# Mutating a minibinder against a response regulatory domain

The target is a response regulatory domain-containing protein from Acidobacteriota.

Target sequence: MESVRVLLVDDEAALLDLLKKYLERLGYEVDACAAPEDAVACFDADPKRYAVVLTDLTLPGMNGEQLLEHMMGRNPALRAIITSGYPYVPRSKNIVFLQKPFLPKMLAEAIGKVVKKPGA

Starting binder sequence: GNEGLEELLRFLKRIFPPEEFKKYASRVVQAYLLYRDFADDGDAEEAFEELLVKLLKKAKMSDDQIEELIKMAPEDKFDDEDLERIVKEVLNN

Backbone model:
Amino acid sequence: MESVRVLLVDDEAALLDLLKKYLERLGYEVDACAAPEDAVACFDADPKRYAVVLTDLTLPGMNGEQLLEHMMGRNPALRAIITSGYPYVPRSKNIVFLQKPFLPKMLAEAIGKVVKKPGA
Amino acid sequence: GNEGLEELLRFLKRIFPPEEFKKYASRVVQAYLLYRDFADDGDAEEAFEELLVKLLKKAKMSDDQIEELIKMAPEDKFDDEDLERIVKEVLNN
């Protein structure tokens, strides 16, 4: 089975590292970015490379919603997960919200559903 | 058991204003939930501890207080239901 690649964006270094380790244990390939500018660069190099983008909502400069708007403009089929410590209502059916703190199995389930049903 | 995480959260609640407490408590609990899956991984432990040190320095705690709190950091396994309760308490406060 081909590996699924995830773009992970979170400016909190501890969460970035721990989430990367967790996703890799689940069998995903992970590109991890602490800054939205780096995530944009990775994504724009190949907009179809990532099966899912997992991003924190609160990022310095460009927030996760703005980040996903950019990426979905380049790949309208992109599926994404936004995480936040605050309540959030997604504006797109392609975006799933996970409020922090979430149990790791909730992330595993959310990603599993997203990658099995790519954006229509 | 779960006393270490609850004591840490109670301490953070005392030293940070409510909005900052919610932000930082959410990050600490999230990091803890992930770190526990890698308890035998020194890099994961270091990541969790660095988060704690960063937050406690923002609160201007002394090096001695930080050292003692880090030693109390939770290493115990939790039942998911206890963690769900703690998460709801953090989000509701």
């Amino acid at each position: 089975m081909e590996s699924v690649r995830v773009l992970l964006v979170d400016d909190e270094a501890a969460l970035l590292d721990l989430l990367k380790k967790y996703l890799e244990r689940l069998g995903y390939e992970v590109d991890a970015c602490a800054a939205p500018e780096d995530a944009v660069a990775c994504f724009d190099a190949d907009p179809k490379r990532y099966a899912v983008v997992l991003t924190d909502l609160t990022l310095p400069g460009m927030n996760g919603e703005q980040l996903l708007e950019h990426m979905m403009g380049r790949n309208p089929a992109l599926r994404a997960i936004i995480t936040s410590g605050y309540p959030y209502v997604p504006r797109s059916k392609n975006i799933v919200f996970l409020q922090k703190p979430f149990l790791p199995k909730m992330l595993a389930e959310a990603i599993g559903k997203v990658v099995k049903k790519p954006g229509a | 058991g779960n006393e270490g995480l609850e004591e840490l959260l109670r301490f953070l609640k005392r030293i940070f204003p409510p909005e900052e407490f919610k932000k930082y408590a959410s990050r600490v609990v999230q990091a803890y939930l992930l770190y526990r899956d890698f308890a035998d991984d020194g890099d994961a432990e270091e990541a969790f501890e660095e988060l704690l040190v960063k937050l406690l320095k923002k609160a201007k705690m002394s090096d001695d207080q930080i050292e003692e709190l880090i030693k109390m950091a939770p290493e115990d396994k939790f039942d998911d239901e206890d963690l769900e309760r703690i998460v709801k308490e953090v989000l509701n406060n």

All structures and outcomes here are computed predictions, and none has been checked by experiment.

Round 1. The starting binder, which serves as the current lead, receives Ser26Asn, Phe38Trp and Leu91Phe, and computed binding goes down. In binder helix 2, Phe38 lies against the target's Lys21, Tyr22 and Arg25, whereas the bulkier tryptophan keeps only Arg25. In helix 5, Phe91 holds the target's Pro101 but loses Gln99. These losses may outweigh the new hydrogen bond from Asn26 to the backbone of target Lys100.

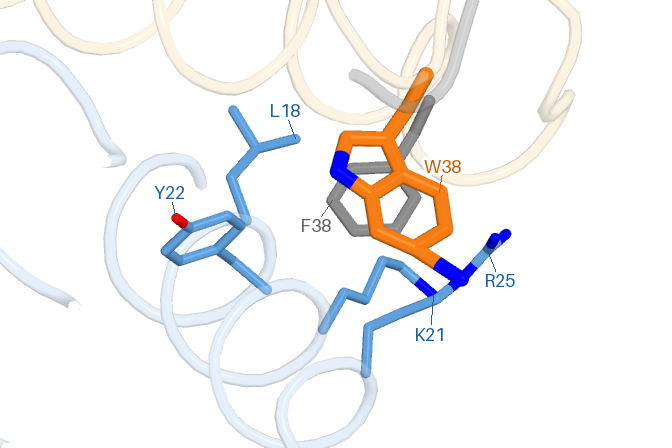
Phe38Trp beside target Leu18, Lys21, Tyr22 and Arg25, with the old side chain gray, the new one orange and target residues blue. Here and below, any dashes link polar atoms that lie close in one sampled model; the text goes by what most predictions agree on, which may be fewer bonds.

Round 2. Leu34Asn, Asp80Lys and Glu84Asp are strongly disfavored by the calculation, which finds no reliable binding arrangement. In the current lead, helix 2's Leu34 nestles among the target's Leu18, Leu19, Tyr22 and Pro104, while the two helix 5 residues have little contact. Placing a polar amide in that hydrophobic patch is the likeliest cause, though it is not tested alone.

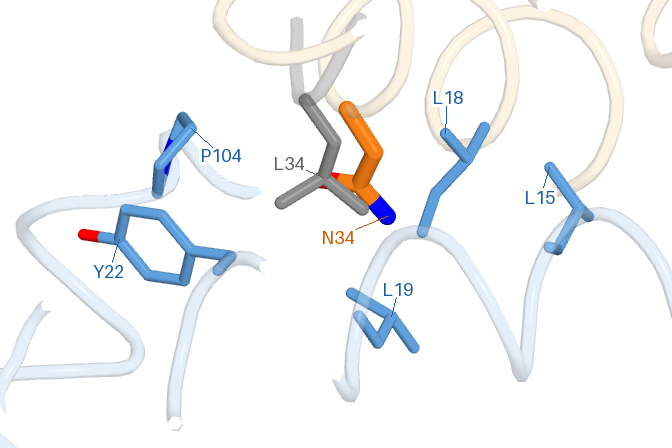
Leu34Asn with target Leu15, Leu18, Leu19, Tyr22 and Pro104.

Round 3. With Phe38Tyr, Asp43Gln and Glu84Phe, the binder underperforms in silico. Tyr38 retains the target's Tyr22 and Arg25 but gives up Lys21, which now hydrogen-bonds to Gln43 in a binder loop. Phe84 reaches target Pro101, while the binder's Gln30 loses it. The new contacts seem not to repay the lost packing.

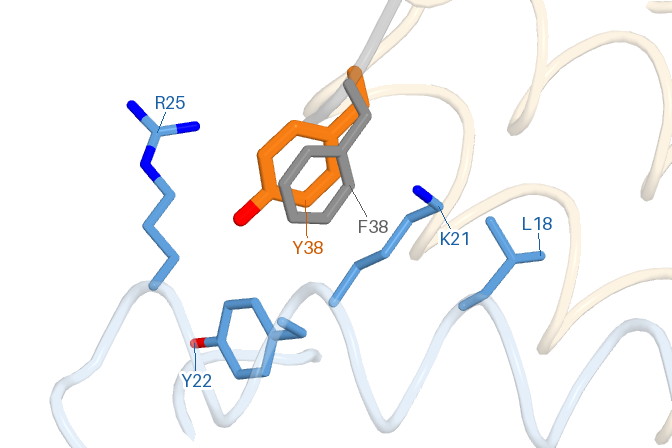
Phe38Tyr near target Leu18, Lys21, Tyr22 and Arg25.

Round 4. Computed binding drops sharply with Arg27Tyr, Val29Trp and Leu33Met, all in helix 2. In the current lead, Arg27 forms a salt bridge with target Glu12, Val29 rests on target Pro101, and Leu33 covers target Leu103 and Pro104. The mutant cannot be docked with confidence, so its contacts are unknown. Losing the charge pair or crowding the proline with tryptophan could each be responsible.

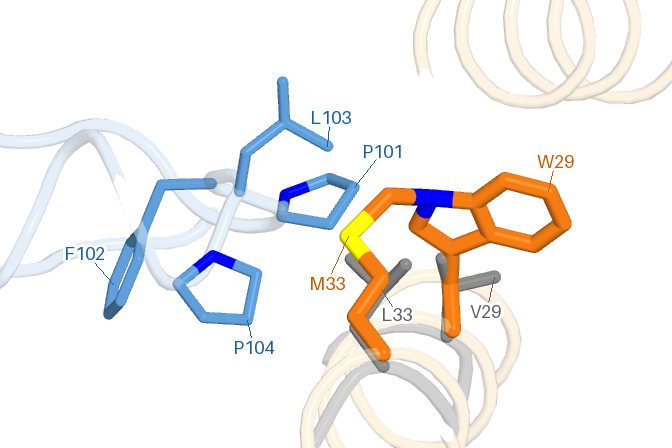
Leu33Met and Val29Trp with the target stretch from Pro101 to Pro104.

Round 5. The calculation disfavors Arg27Lys, Gln30Asn and Leu33Gly. Lys27 preserves the salt bridge to target Glu12 but no longer reaches Leu15. Asn30 still hydrogen-bonds to the backbone of target Phe102, yet its packing shrinks from Leu15, Lys100, Pro101 and Phe102 to the proline alone. Gly33 only grazes target Pro104. The polar links survive, which suggests that the surrounding packing matters too.

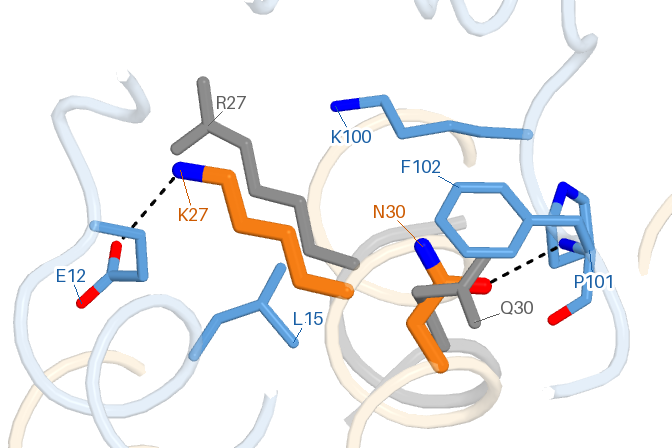
Gln30Asn and Arg27Lys with target Glu12, Leu15, Lys100, Pro101 and Phe102.

Round 6. Asp37Glu, Ala47Ser and Glu68Lys raise computed binding, and all three enter the current lead. Glu37, in helix 2, keeps the backbone hydrogen bond to target Arg25 and, being one methylene longer, also packs against Tyr22 and Pro104. The binder's Asp41 switches its salt bridge from target Lys21 to Arg25, and its Glu45 takes over Lys21. Ser47 loses alanine's contact with target Ala14, and Lys68 has no lasting contact, so Glu37 is the most plausible contributor.

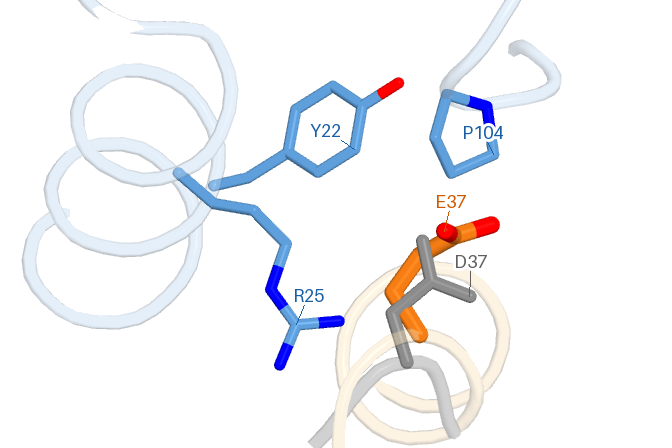
Asp37Glu alongside target Tyr22, Arg25 and Pro104.

Round 7. Gln30Tyr and Ala31Glu underperform badly in silico, leaving no trustworthy model of the complex. The current lead's Gln30 fits against target Leu15, Pro101 and Phe102 and bonds to the Phe102 backbone, which a rigid ring may be unable to do. Ala31 sits just off the target's Leu15 and Leu18, where a carboxylate would probably be poorly accommodated.

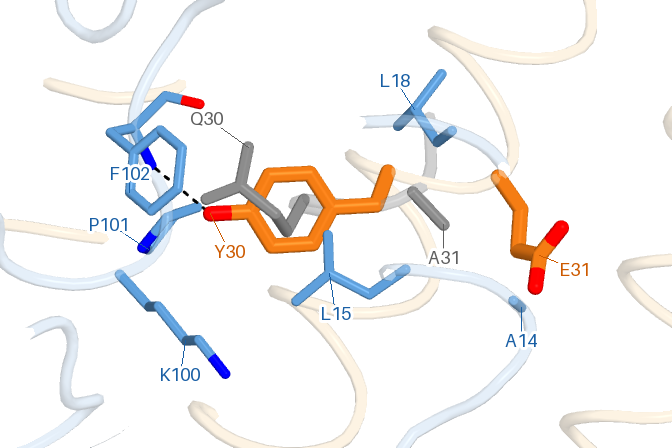
Gln30Tyr and Ala31Glu among target Ala14, Leu15, Leu18 and Lys100 to Phe102.

Round 8. Computed binding falls with Val28Ser, Ala31Gly and Val87Ala. Position 28 has no steady target contact before or after, Gly31 brushes target Leu15 and Leu18 as alanine does, and Ala87 actually settles onto target Pro101. The contacts do not explain the decline. Serine and glycine might weaken helix 2 itself, but that is conjecture.

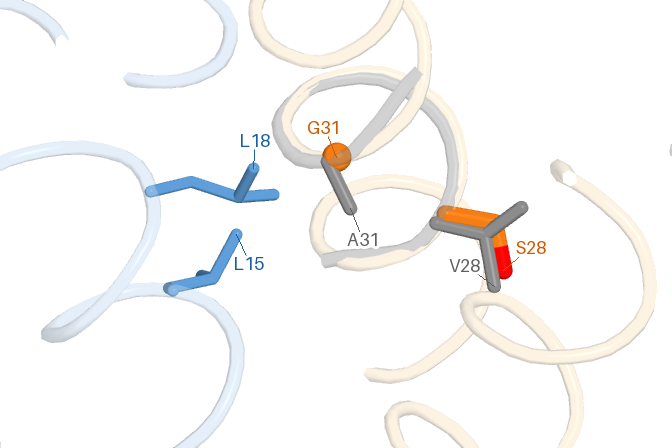
Ala31Gly and Val28Ser with target Leu15 and Leu18.

Round 9. Ser26Thr, Val87Ala and Leu91Arg are favored by the calculation and are carried forward. Leu91 touches only target Pro101, whereas Arg91 lies along Gln99 and Lys100, hydrogen-bonds to the Pro101 backbone and makes a backbone hydrogen bond with Gln99. A long side chain with a polar tip suits such exposed main chain. Thr26 adds packing on target Lys100, Ala87 has only slight contact, and the binder's Lys22 gains a bond to the backbone of target Gly85. The gain may be shared among these changes.

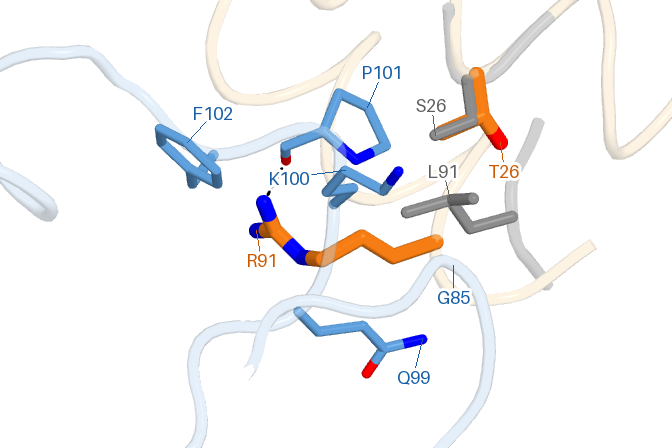
Leu91Arg and Ser26Thr near target Gly85 and Gln99 to Phe102, with the old binder superimposed on the new pose.

Round 10. Asp41Ser, Leu51Asn and Leu55Ile leave computed binding essentially unchanged, and the current lead stays. Ser41 drops the salt bridge to target Arg25. In helix 3, Asn51 loosens from target Leu18, while Ile55 touches Glu12 and Ala14 just as leucine does. Either these contacts count for little, or a new bridge between binder Lys54 and target Asp17 compensates.

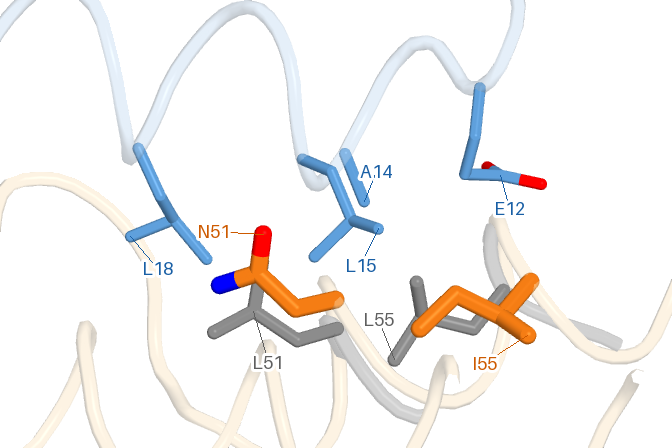
Leu55Ile and Leu51Asn facing target Glu12, Ala14, Leu15 and Leu18.

Round 11. A binder carrying Lys22Asn and Phe38Ser underperforms in silico. Both helix 2 residues become shorter. Asn22 loses the bond to target Gly85 and most of the contact with Tyr86, and Ser38 is too small to cover the target's Lys21, Tyr22 and Arg25. Nothing new appears elsewhere, so either loss could account for the result.

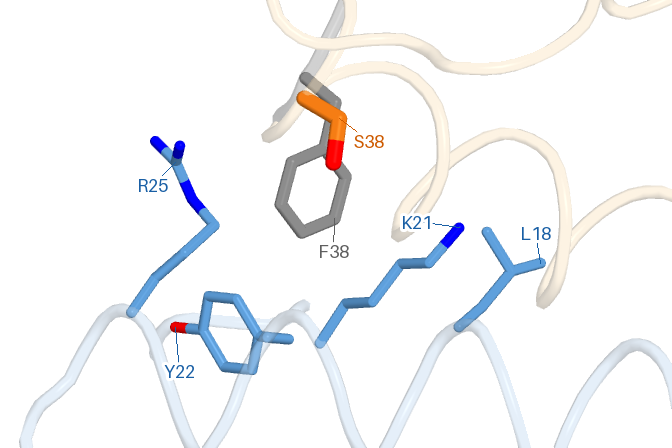
Phe38Ser opposite target Leu18, Lys21, Tyr22 and Arg25.

Round 12. Phe38Leu, Asp41Tyr and Val90Ala send computed binding down. Leu38 keeps the target's Lys21 and Tyr22 but trades Arg25 for Leu18. Tyr41 leans on that arginine without pairing with its charge, and the binder's Glu37 loses its hydrogen bond to it. Ala90 still touches target Pro101. The common thread may be a weaker hold on Arg25, although round 10 tolerates losing the salt bridge.

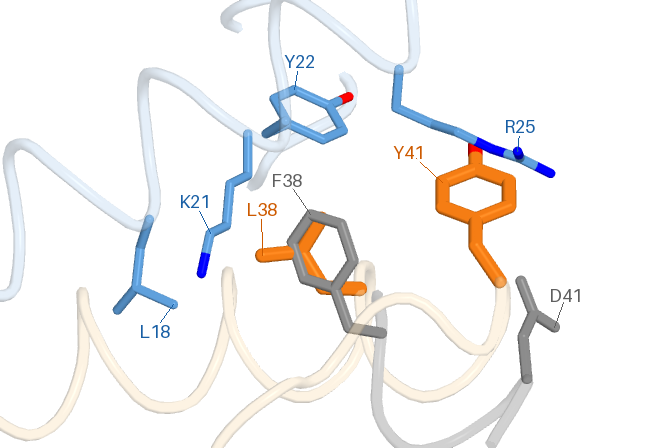
Phe38Leu and Asp41Tyr with target Leu18, Lys21, Tyr22 and Arg25.

Round 13. The calculation heavily disfavors Lys22Pro, Gln30Asp and Lys54Arg. Pro22 forfeits the bond to target Gly85 and may distort helix 2, since proline lacks a backbone NH. Asp30 keeps the bond to target Phe102 but brings a charge against Leu15 and Pro101. Arg54 gains a salt bridge to target Asp17. With so much of the interface retained, the contacts alone do not explain the size of the drop.

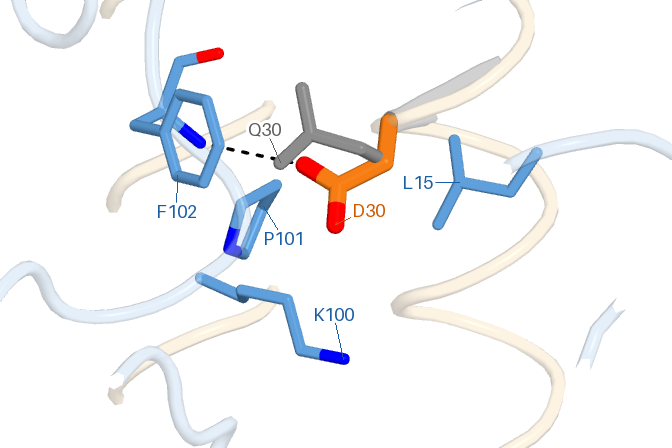
Gln30Asp beside target Leu15, Lys100, Pro101 and Phe102.

Round 14. Arg27Tyr, Leu51Phe and Leu55Val lower computed binding steeply. Tyr27 still rests on target Glu12 and Leu15 but cannot form the salt bridge. Phe51 keeps target Leu18, while the shorter Val55 falls away from Glu12 and Ala14. Arg27Tyr is also part of the large loss in round 4, which implicates it without isolating it.

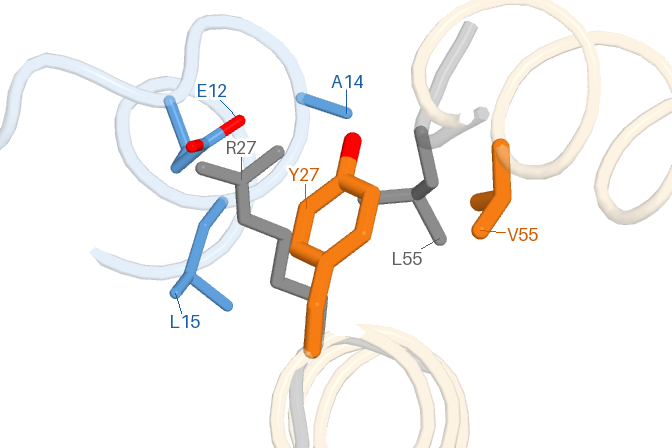
Arg27Tyr and Leu55Val near target Glu12, Ala14 and Leu15.

Round 15. Arg91Leu and Asn93Gln underperform in silico. Back to leucine, position 91 touches only target Pro101, losing its hydrogen bonds and its reach along Gln99 and Lys100. The bond from binder Lys22 to target Gly85 disappears as well. Because the terminal residue 93 has no steady contact in either form, this is fairly direct evidence that arginine helps in round 9.

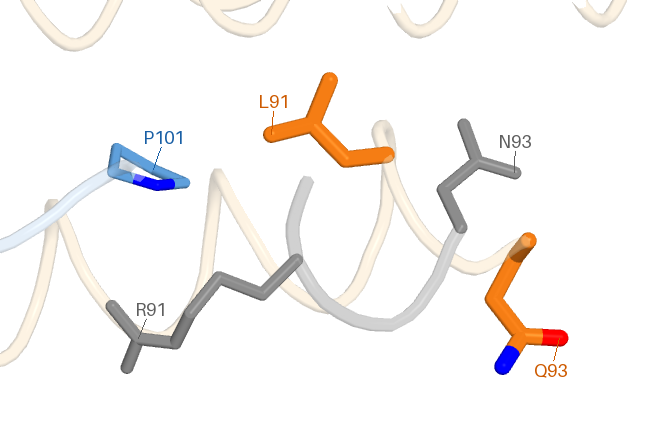
Arg91Leu and Asn93Gln with target Pro101, the old binder overlaid on the new pose.

Round 16. With Ala31Gly and Leu33Met, the binder outperforms the current lead in silico and replaces it. Met33 keeps the target's Leu103 and Pro104 and extends to Phe102, as a flexible, unbranched side chain can. Gly31 still only skims target Leu15 and Leu18, though the binder's Phe38 and Leu55 now reach Leu18 and Leu15, respectively. Both mutations appear in earlier losing combinations (rounds 4 and 8), so a poor group result need not condemn each member.

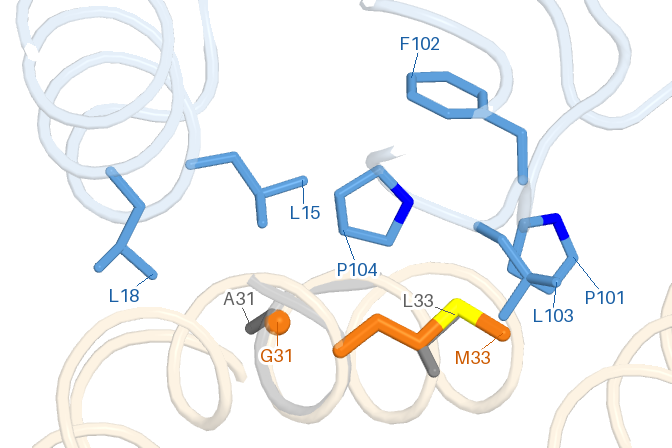
Leu33Met and Ala31Gly with target Leu15, Leu18 and Pro101 to Pro104.

Round 17. Computed binding declines with Glu37Leu, Ala87Asn and Arg91Lys. Leu37 reproduces glutamate's contacts but removes a negative charge near target Arg25. Asn87 gains a hydrogen bond to the backbone of target Pro101, while Lys91 loses arginine's bond there and its packing on Lys100. The binder's Met33 also slips off target Phe102. Positive charge alone may be insufficient at position 91.

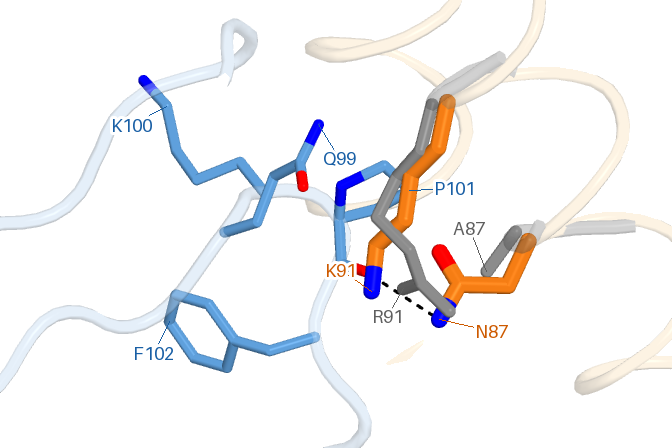
Arg91Lys and Ala87Asn along target Gln99 to Phe102.

Round 18. Tyr35Phe and Asp64Ala make no appreciable difference to computed binding and are not kept. Neither position, in helices 2 and 4 respectively, has a steady target contact before or after, which fits a neutral result.

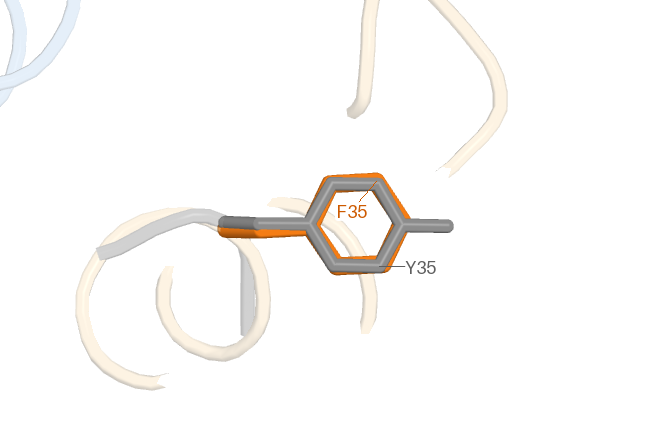
Tyr35Phe, with no target residue near enough to be drawn.

Round 19. Gln30Asn and Phe38Thr are disfavored by the calculation. As in round 5, Asn30 keeps the bond to the backbone of target Phe102 but stops packing on Leu15 and Phe102. Thr38 holds target Lys21 and Tyr22 while losing Leu18 and Arg25. Both smaller side chains seem to leave the interface underfilled.

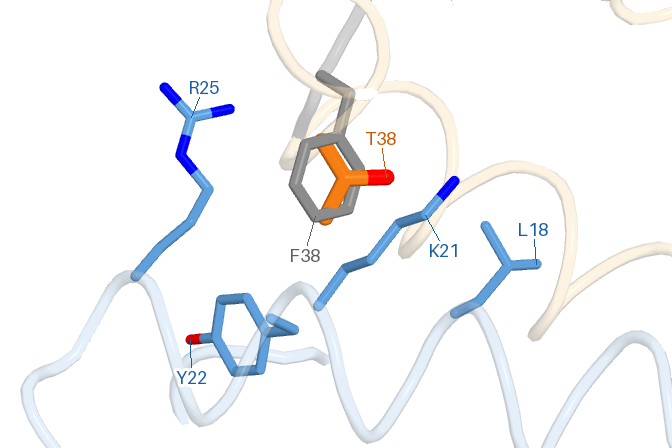
Phe38Thr with target Leu18, Lys21, Tyr22 and Arg25.

The best design overall comes from round 16 and carries Ser26Thr, Ala31Gly, Leu33Met, Asp37Glu, Ala47Ser, Glu68Lys, Val87Ala and Leu91Arg. Its predicted binding is far better than that of the start, and its interface is modelled with confidence.

Final binder sequence: GNEGLEELLRFLKRIFPPEEFKKYATRVVQGYMLYREFADDGDAEESFEELLVKLLKKAKMSDDQIEKLIKMAPEDKFDDEDLERIAKEVRNN

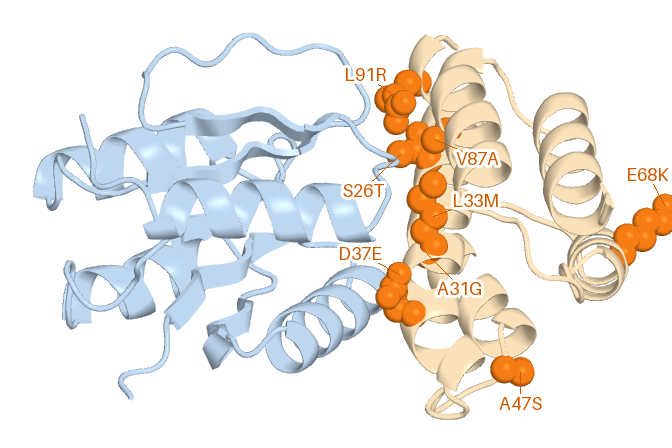
The final complex, with the target pale blue, the binder pale orange and side chains that differ from the start as orange spheres.

The predictions favor a binder whose helix 2 lays hydrophobic side chains across the target's Leu15, Leu18, Leu19, Tyr22 and the Pro101 to Pro104 loop. At the center, that means leucine at binder position 34, methionine at 33 and phenylalanine at 38, with a small residue at 31. Glutamine at 30 combines packing with a bond to the backbone of target Phe102.

Around this core, the predictions favor long polar side chains on the binder: Arg27 pairing with target Glu12, Glu37 lying against target Tyr22 near Arg25, and Lys22 and Arg91 reaching the target backbone at Gly85 and Pro101. Binder positions 35 and 64 appear tolerant, as do 41, 51 and 55 for the changes in round 10.

Although these mutations all come in groups, the calculations argue against a polar residue at 34, tyrosine at 27, added bulk at 29, charge at 31, proline at 22, and the tested replacements for Gln30, Phe38 and Arg91.